# Fitting a minibinder to a Mucilaginibacter PH domain-containing protein

How does a small helical protein grip a surface that mixes opposite charges with oily side chains? The site on this PH domain-containing protein from Mucilaginibacter poses that problem: its strands display aromatic rings among polar groups, while its loops carry aspartates, lysines and isoleucines.

Target sequence, possibly a single domain of the protein: MHLYTFIMDYKGGTYISQAEAADEQEAMIRWIENLETSEIKGFSKSDKRKIIKLGFSDDDKAIQITGMQNVWYFNARTKKGFAGINIIKTDK

Starting binder, 68 residues: QEQIVARLRRSLVEALVNDPDLTLEEFLGQARDGIRSFKANFNLSDDAIRRMEEIAEDGAEEFVRLHQ

A model of the two together, with the target as the first chain:
Amino acid sequence: MHLYTFIMDYKGGTYISQAEAADEQEAMIRWIENLETSEIKGFSKSDKRKIIKLGFSDDDKAIQITGMQNVWYFNARTKKGFAGINIIKTDK
Amino acid sequence: QEQIVARLRRSLVEALVNDPDLTLEEFLGQARDGIRSFKANFNLSDDAIRRMEEIAEDGAEEFVRLHQ
Repeated sequence: MHLYTFIMDYKGGTYISQAEAADEQEAMIRWIENLETSEIKGFSKSDKRKIIKLGFSDDDKAIQITGMQNVWYFNARTKKGFAGINIIKTDK
Repeated sequence: QEQIVARLRRSLVEALVNDPDLTLEEFLGQARDGIRSFKANFNLSDDAIRRMEEIAEDGAEEFVRLHQ
């Protein structure tokens, strides 16, 4: 199990969270399952449920940032916006 | 570079198909935010950036056609 940090850029806001997972793909699932939407303007519980239901296919998997270790990027979409998310493996 | 352009295209197609209540401004906002996000995270060629801008323009035209 490793600690992952998520930095989401969404509609002008920055939202940081963490999850424990075995790898970055599992971490993405943990991220959306645990996401607290109440403090994120324009990101509803309905949007969260849709992302969970769709999951993350091979075409949506996190992309490692070129030239960096332990840093990835993925994106998600809500009804009203585009979210870009960086994943950082932050354990020792 | 092709994977990133394809991700933008897929995101905008999903918006056109799955969110018919979007306004044109909201659609363009999603396109603009997506292009900015990809540019910030990847070292994209000028051609890849231009192609993404074309995808956004083509999507806006389709948006208008579908909402006439």

All structures and binding outcomes here are computed predictions, not experimental measurements. Each variant is compared with the baseline, the best design so far. Residues belong to the binder unless identified as the target's.

1. Gln30 lies against target Arg77, Lys80 and Gly81 and hydrogen-bonds to the target's Lys79 backbone; Phe42 rests on target Ile63, Ile65 and Tyr73. How does the Gln30Phe, Phe42Asn variant compare with the baseline? It is predicted to bind far more weakly. No reliable bound structure emerges, though stripping a ring from a hydrophobic patch is a plausible cost.

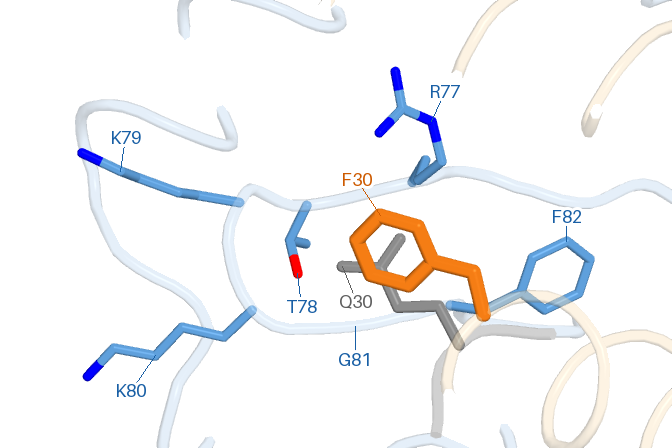
Gln30Phe, with the old side chain gray, the new one orange and target residues Arg77 to Phe82 blue. Dashes in these pictures mark polar contacts in a single prediction; the text counts only contacts that most of the models share.

2. Arg7 hydrogen-bonds to target Asn75 and the backbone of target Asp59 and Lys61. Arg10 forms a salt bridge with target Asp60, and Glu14 grazes target Arg77. Would Arg7Ile, Arg10Gln and Glu14Gln make binding worse or better? Far worse, in the prediction. The binder cannot be placed confidently, perhaps because an acidic loop loses two positive partners.

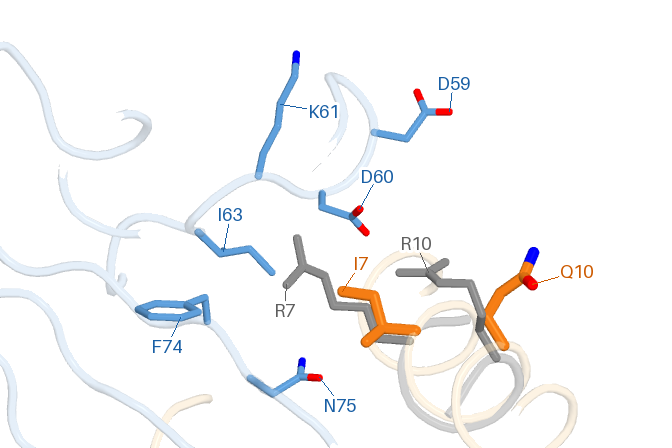
Arg7Ile and Arg10Gln beside target Asp59, Asp60, Lys61 and Asn75.

3. Glu14Leu, Ser37Leu and Phe42Tyr alter, respectively, a faint contact with target Arg77, a hydrogen bond to target Tyr73 and packing on the target's isoleucines. How does affinity compare? It is predicted to fall far short of the baseline. Without a dependable complex, the three effects cannot be separated.

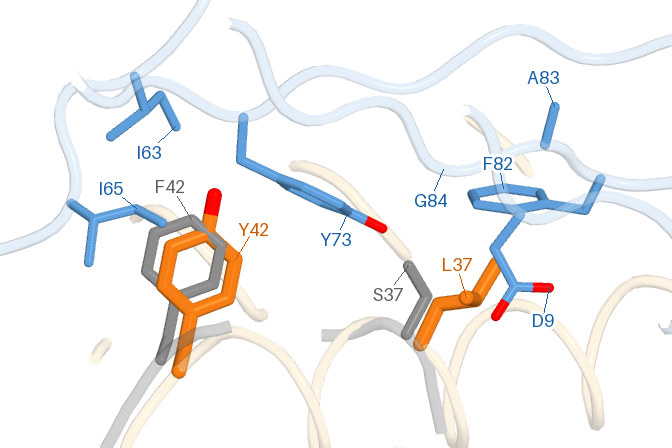
Ser37Leu and Phe42Tyr near target Ile63, Ile65, Tyr73 and Phe82.

4. Gln30 meets the target's Lys80 loop, while Phe38 nestles against target Tyr73, Asn75 and Phe82. If the binder carried Gln30Leu and Phe38His, would binding strengthen? No, it is expected to weaken greatly. Leu30 packs against target Arg77, Gly81 and Phe82, but His38 retains only target Tyr73. The smaller, more polar ring may cover this patch poorly, although neither mutation is tested alone.

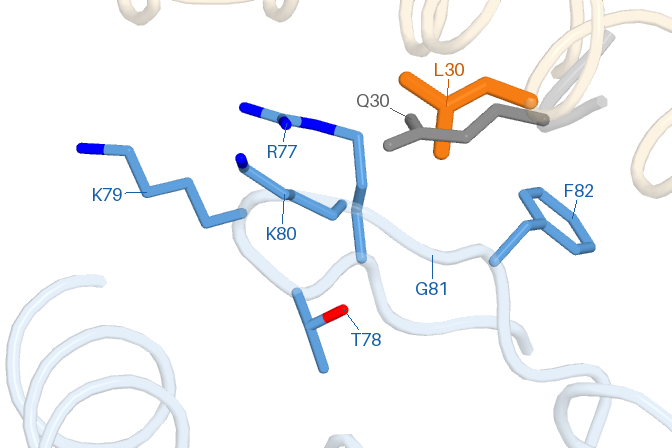
Gln30Leu beside target Arg77, Gly81 and Phe82.

5. Arg7 holds the target's acidic loop, Leu22 brushes target Lys79, and Glu26 pairs with target Lys80. Is the Arg7Ser, Leu22Lys, Glu26Leu variant a stronger binder or a weaker one? A much weaker one, by prediction. Its placement is uncertain; removing two charged partners while adding lysine near lysines plausibly spoils the charge match.

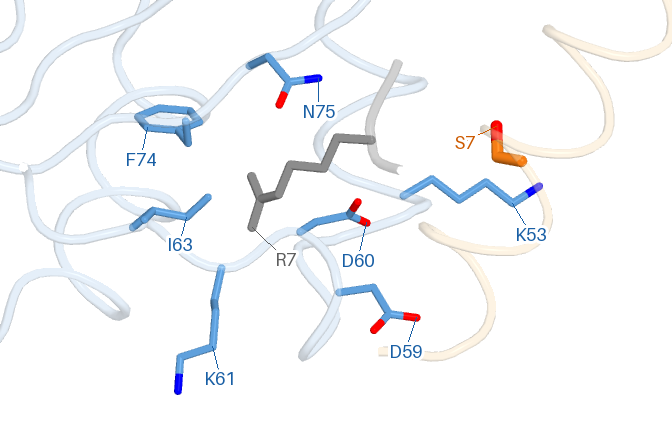
Arg7Ser, laid onto the earlier design's pose, near target Asp59, Asp60 and Asn75.

6. Asp33 only skims target Phe82. What is the call on Asp33Ile: keep, cut or indifferent? Cut; predicted binding worsens. Ile33 packs against that ring and salt bridges appear elsewhere, but Glu26 and Gln30 lose contacts with the target's lysine loop. Those losses may outweigh the gains.

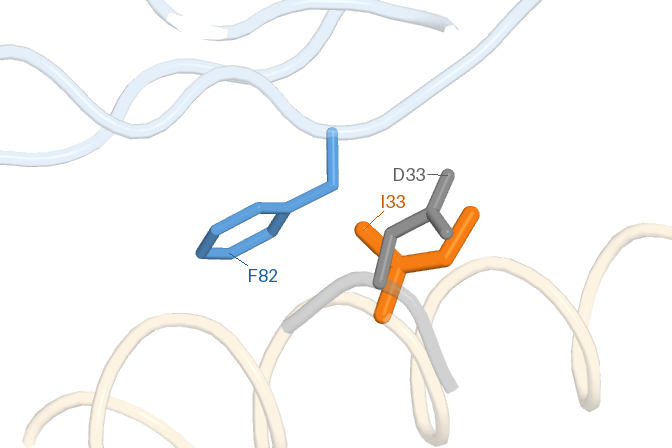
Asp33Ile next to target Phe82.

7. Glu26 pairs with target Lys80, and Phe42 covers target Ile63, Ile65 and Tyr73. How does the Glu26Phe, Phe42Asp variant fare? Its modelled binding is far weaker, with no trustworthy arrangement of the chains. Both mutations look mismatched: a ring replaces a charge partner, and a charge faces an oily patch.

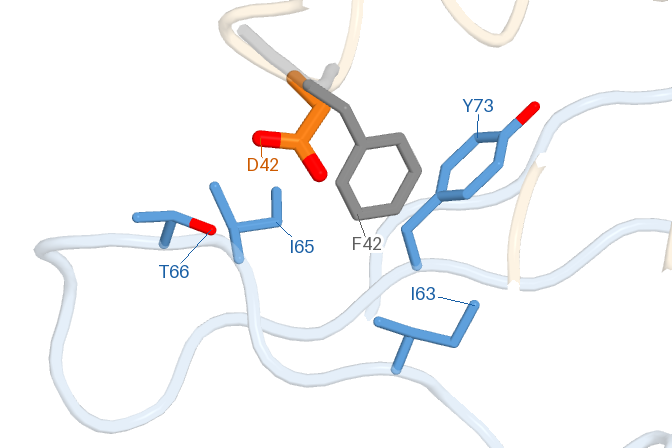
Phe42Asp beside target Ile63, Ile65 and Tyr73.

8. Gln3 leans on target Ile63, and Gln30 both packs against and hydrogen-bonds to the target's lysine loop. Would Gln3Glu with Gln30Ile make binding worse or better? Better, as computed, and this becomes the baseline. Glu3 hardly reaches target Ile63. Ile30 gives up the hydrogen bond but packs against target Lys80 and Gly81, and Leu22 now meets that lysine too. Nonpolar packing along the lysine's carbon chain may help, though neither mutation can take sole credit.

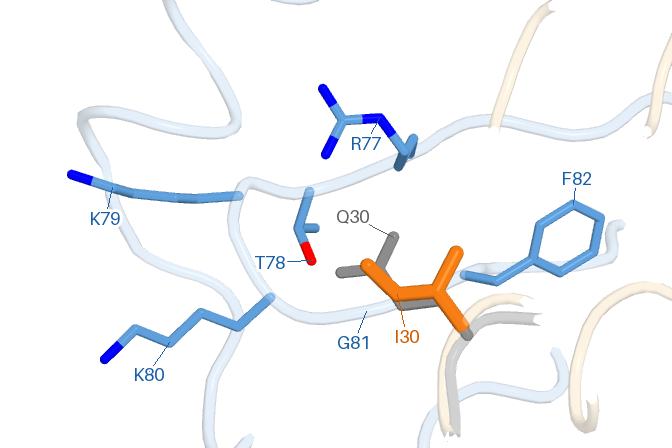
Gln30Ile beside target Lys79, Lys80 and Gly81.

9. Glu3 makes only glancing contact with target Ile63. How does Glu3Ile compare in affinity? It is predicted to match the baseline closely, so Glu3 stays. Ile3 is just as marginal a contact, suggesting that hydrophobicity earns little where it is not buried.

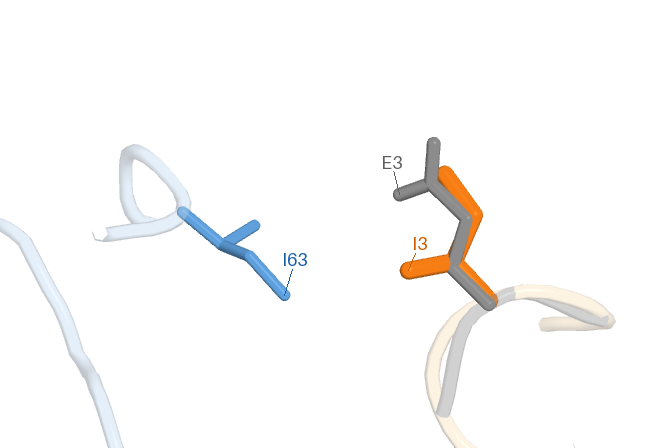
Glu3Ile near target Ile63.

10. Arg10 engages target Asp59 and Asp60, while Phe42 spans target Ile63, Ile65 and Tyr73. With Arg10Gln and Phe42Leu, would binding get stronger? No, it is predicted to weaken sharply. Gln10 has no lasting contact, Leu42 misses target Ile65, and Ala15 leaves target Arg77. Lost charge pairing and thinner packing could both contribute.

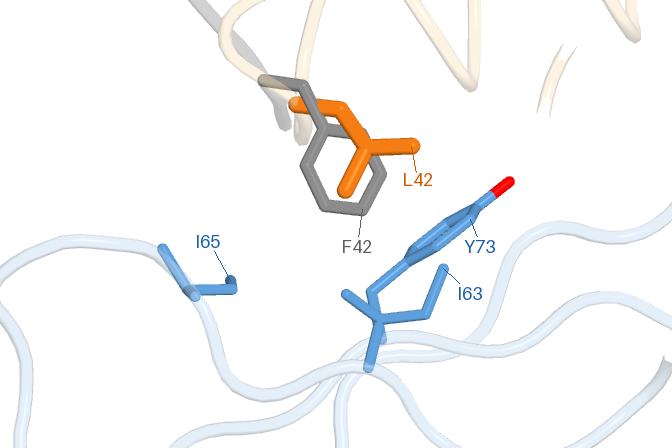
Phe42Leu beside target Ile63, Ile65 and Tyr73.

11. Ser11 lightly touches target Asn75, Arg77 and Phe82, and Glu14 grazes the same arginine. Which describes the Ser11Trp, Glu14Gln variant: stronger or weaker? Far weaker, in the model. Trp11 hydrogen-bonds to target Asp60 and packs along target Asn75 to Arg77, while Gln14 and Ala15 lose their contact with that arginine. The large ring may crowd the interface, but the missing charge could also matter.

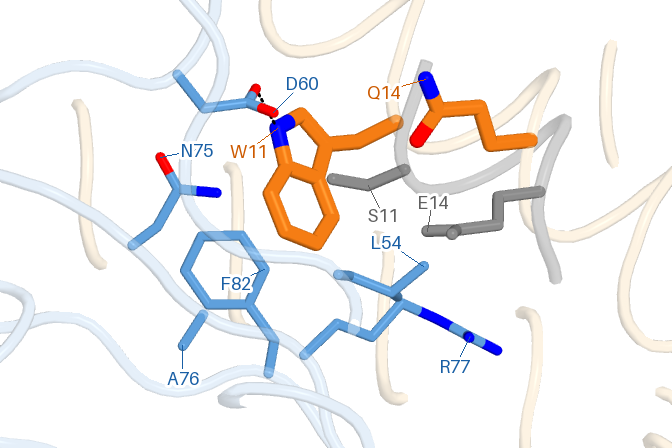
Ser11Trp and Glu14Gln near target Asp60, Asn75 and Arg77.

12. Ser11 still sits loosely by target Asn75, Arg77 and Phe82. Is Ser11Val one to keep, cut or shrug at? Keep; predicted binding improves, and it joins the baseline. Val11 packs against target Arg77 and Phe82, and Asp33 settles onto the latter. A compact nonpolar side chain probably fills space that serine leaves open.

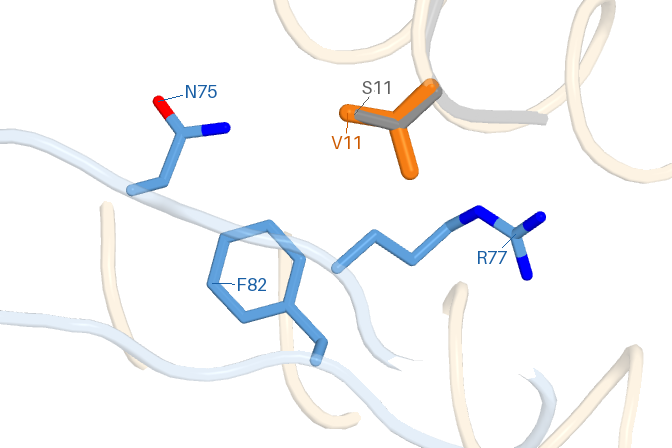
Ser11Val among target Asn75, Arg77 and Phe82.

13. Arg7 bonds to target Asn75 and the acidic loop's backbone, and lies along target Asp60 and Ile63. How does Arg7His compare? It is expected to bind more weakly than the baseline. His7 keeps only the bond to target Asn75, and Glu3 and Phe38 lose some packing. Histidine apparently lacks the reach and charge to hold the loop.

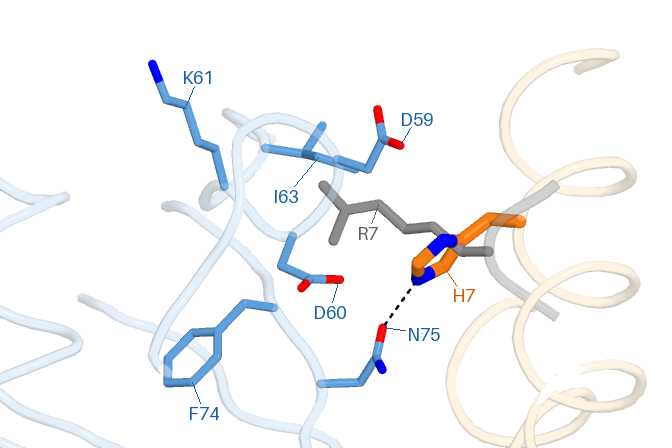
Arg7His beside target Asp59, Asp60, Lys61 and Asn75.

14. Phe38 contacts target Tyr73, Asn75 and Phe82. Would Phe38Tyr make binding worse or better? Neither, by prediction, so Phe38 remains. Tyr38 preserves the packing and hydrogen-bonds to target Asn75, but Arg7 loses its bond to that residue. One bond seems simply to replace another.

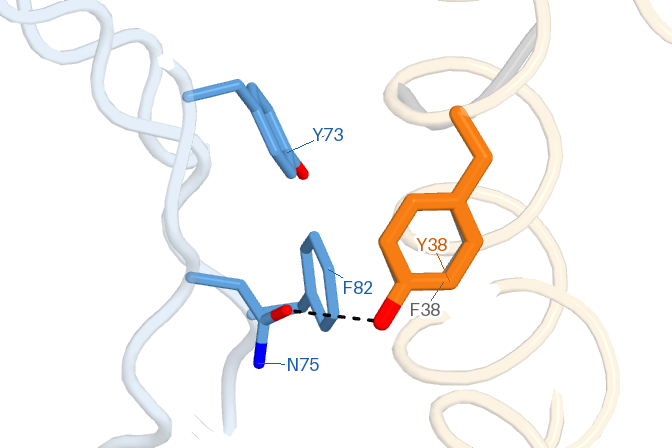
Phe38Tyr among target Tyr73, Asn75 and Phe82.

15. Glu14 scarcely meets target Arg77, while Ile30 now rests on target Arg77, Lys80 and Gly81. Where does the Glu14Asp, Ile30Asn variant stand? Its computed affinity falls short of the baseline. Asp14 gains a salt bridge to target Arg77 and Asn30 bonds to the backbone of target Gly81 and Phe82, yet packing shrinks at positions 22, 30 and 33. Polar contacts must compete with water and may not repay that loss.

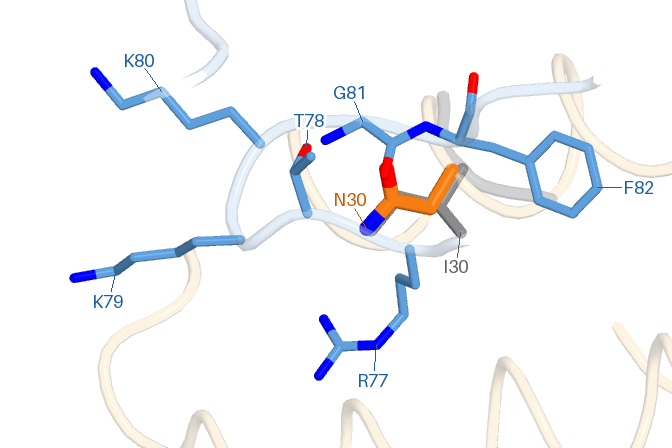
Ile30Asn beside target Lys80, Gly81 and Phe82.

16. Gly34 just reaches target Phe82. If the binder carried Gly34Tyr, would binding strengthen? No, modelled binding weakens greatly. Tyr34 packs against that ring, but Arg7 loses contacts with target Asp60 and Lys61, and Glu3 with target Ile63. The added bulk may lever the first helix away.

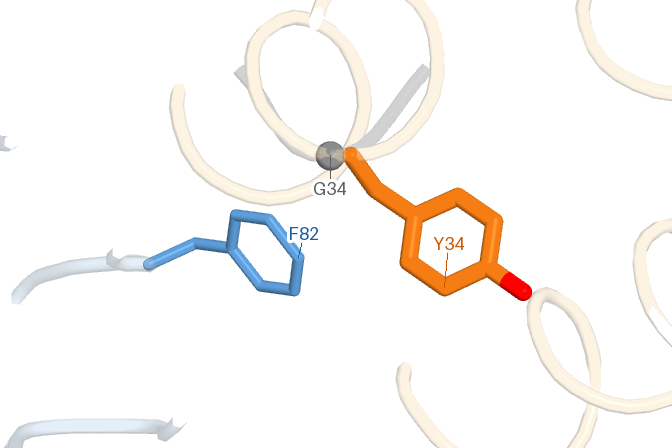
Gly34Tyr next to target Phe82.

17. Ile30 sits against the target's lysine loop, Gly34 borders target Phe82, and Asn41 touches target Tyr73 while bonding to target Asn86. Do Ile30His, Gly34Tyr and Asn41Ser give a stronger binder or a weaker one? A far weaker one is predicted, with no convincing complex. Gly34Tyr is costly alone and may account for much of this.

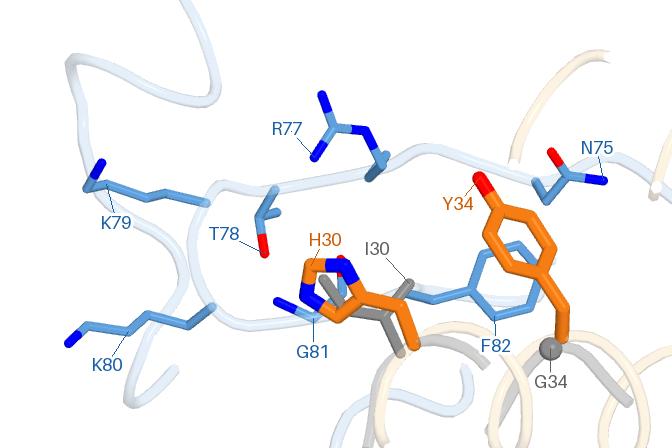
Ile30His and Gly34Tyr near target Arg77, Lys80 and Phe82.

18. Ile4 brushes target Ile63, Asp21 pairs with target Lys79, and Phe42 rests on target Ile63 and Tyr73. What is the call on Ile4Leu, Asp21Lys and Phe42Tyr: keep, cut or indifferent? Cut; predicted binding worsens greatly. Leu4 stays peripheral and Lys21 finds no steady partner. Tyr42 covers the hydrophobic patch and bonds to the target's Ile63 backbone, but Arg7 and Phe38 lose contact with target Asn75. The charge reversal, a shifted fit or both could be responsible.

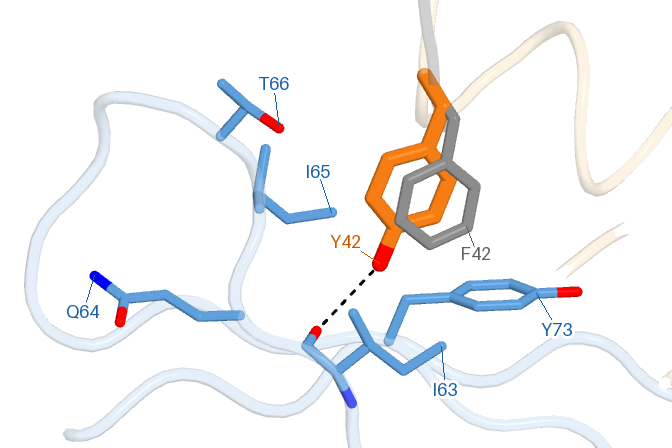
Phe42Tyr beside target Ile63, Ile65 and Tyr73.

19. The binder's Gln1 and Asp58 have no stable target contacts, while Glu26 packs and pairs with target Lys80. How does the Gln1Met, Glu26Asp, Asp58Glu variant compare? It is predicted to bind more tightly and becomes the baseline. Asp26 keeps both interactions, Met1 and Glu58 remain off the interface, and Asp33 loses its packing on target Phe82. These contacts do not explain the gain.

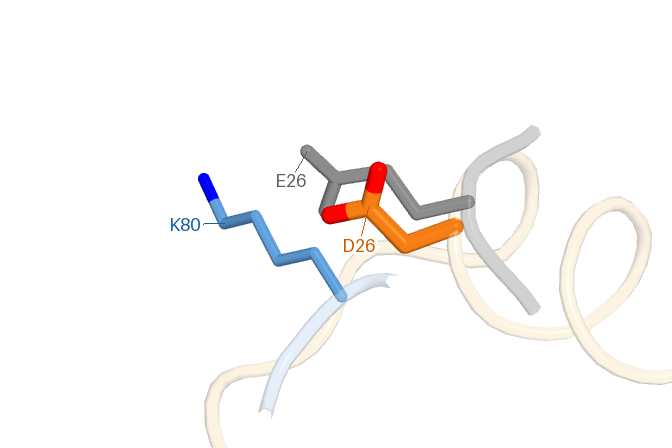
Glu26Asp next to target Lys80.

The best design carries Gln1Met, Gln3Glu, Ser11Val, Glu26Asp, Gln30Ile and Asp58Glu. Its interface is modelled confidently, and it is predicted to bind far better than the starting binder.

Final sequence: MEEIVARLRRVLVEALVNDPDLTLEDFLGIARDGIRSFKANFNLSDDAIRRMEEIAEEGAEEFVRLHQ

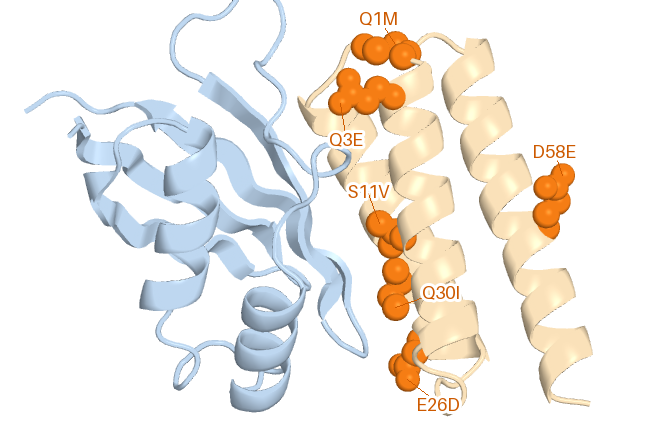
The final complex, with the target pale blue, the binder pale orange and side chains that differ from the start as orange spheres.

What, then, does this target want? The predictions favor matching charges around a nonpolar centre. Arginines at binder positions 7 and 10 hold the target's acidic loop, with the clearest evidence for Arg7, while acidic residues at 19, 21 and 26 face target Arg77, Lys79 and Lys80. Between them, the favored design has compact hydrophobic side chains: valine at 11 and, less certainly, isoleucine at 30. Phenylalanine or tyrosine at 38 and phenylalanine at 42 cover the patch around target Tyr73, with Ser37 and Asn41 supplying hydrogen bonds.

The predictions argue against shortening Arg7, putting a large ring at 34 or placing isoleucine at 33. Combined mutations also cast doubt on tryptophan at 11, histidine at 38, replacements for Phe42 and lysines facing the target's lysine loop. Above all, they favor adding a contact only where the existing ones survive.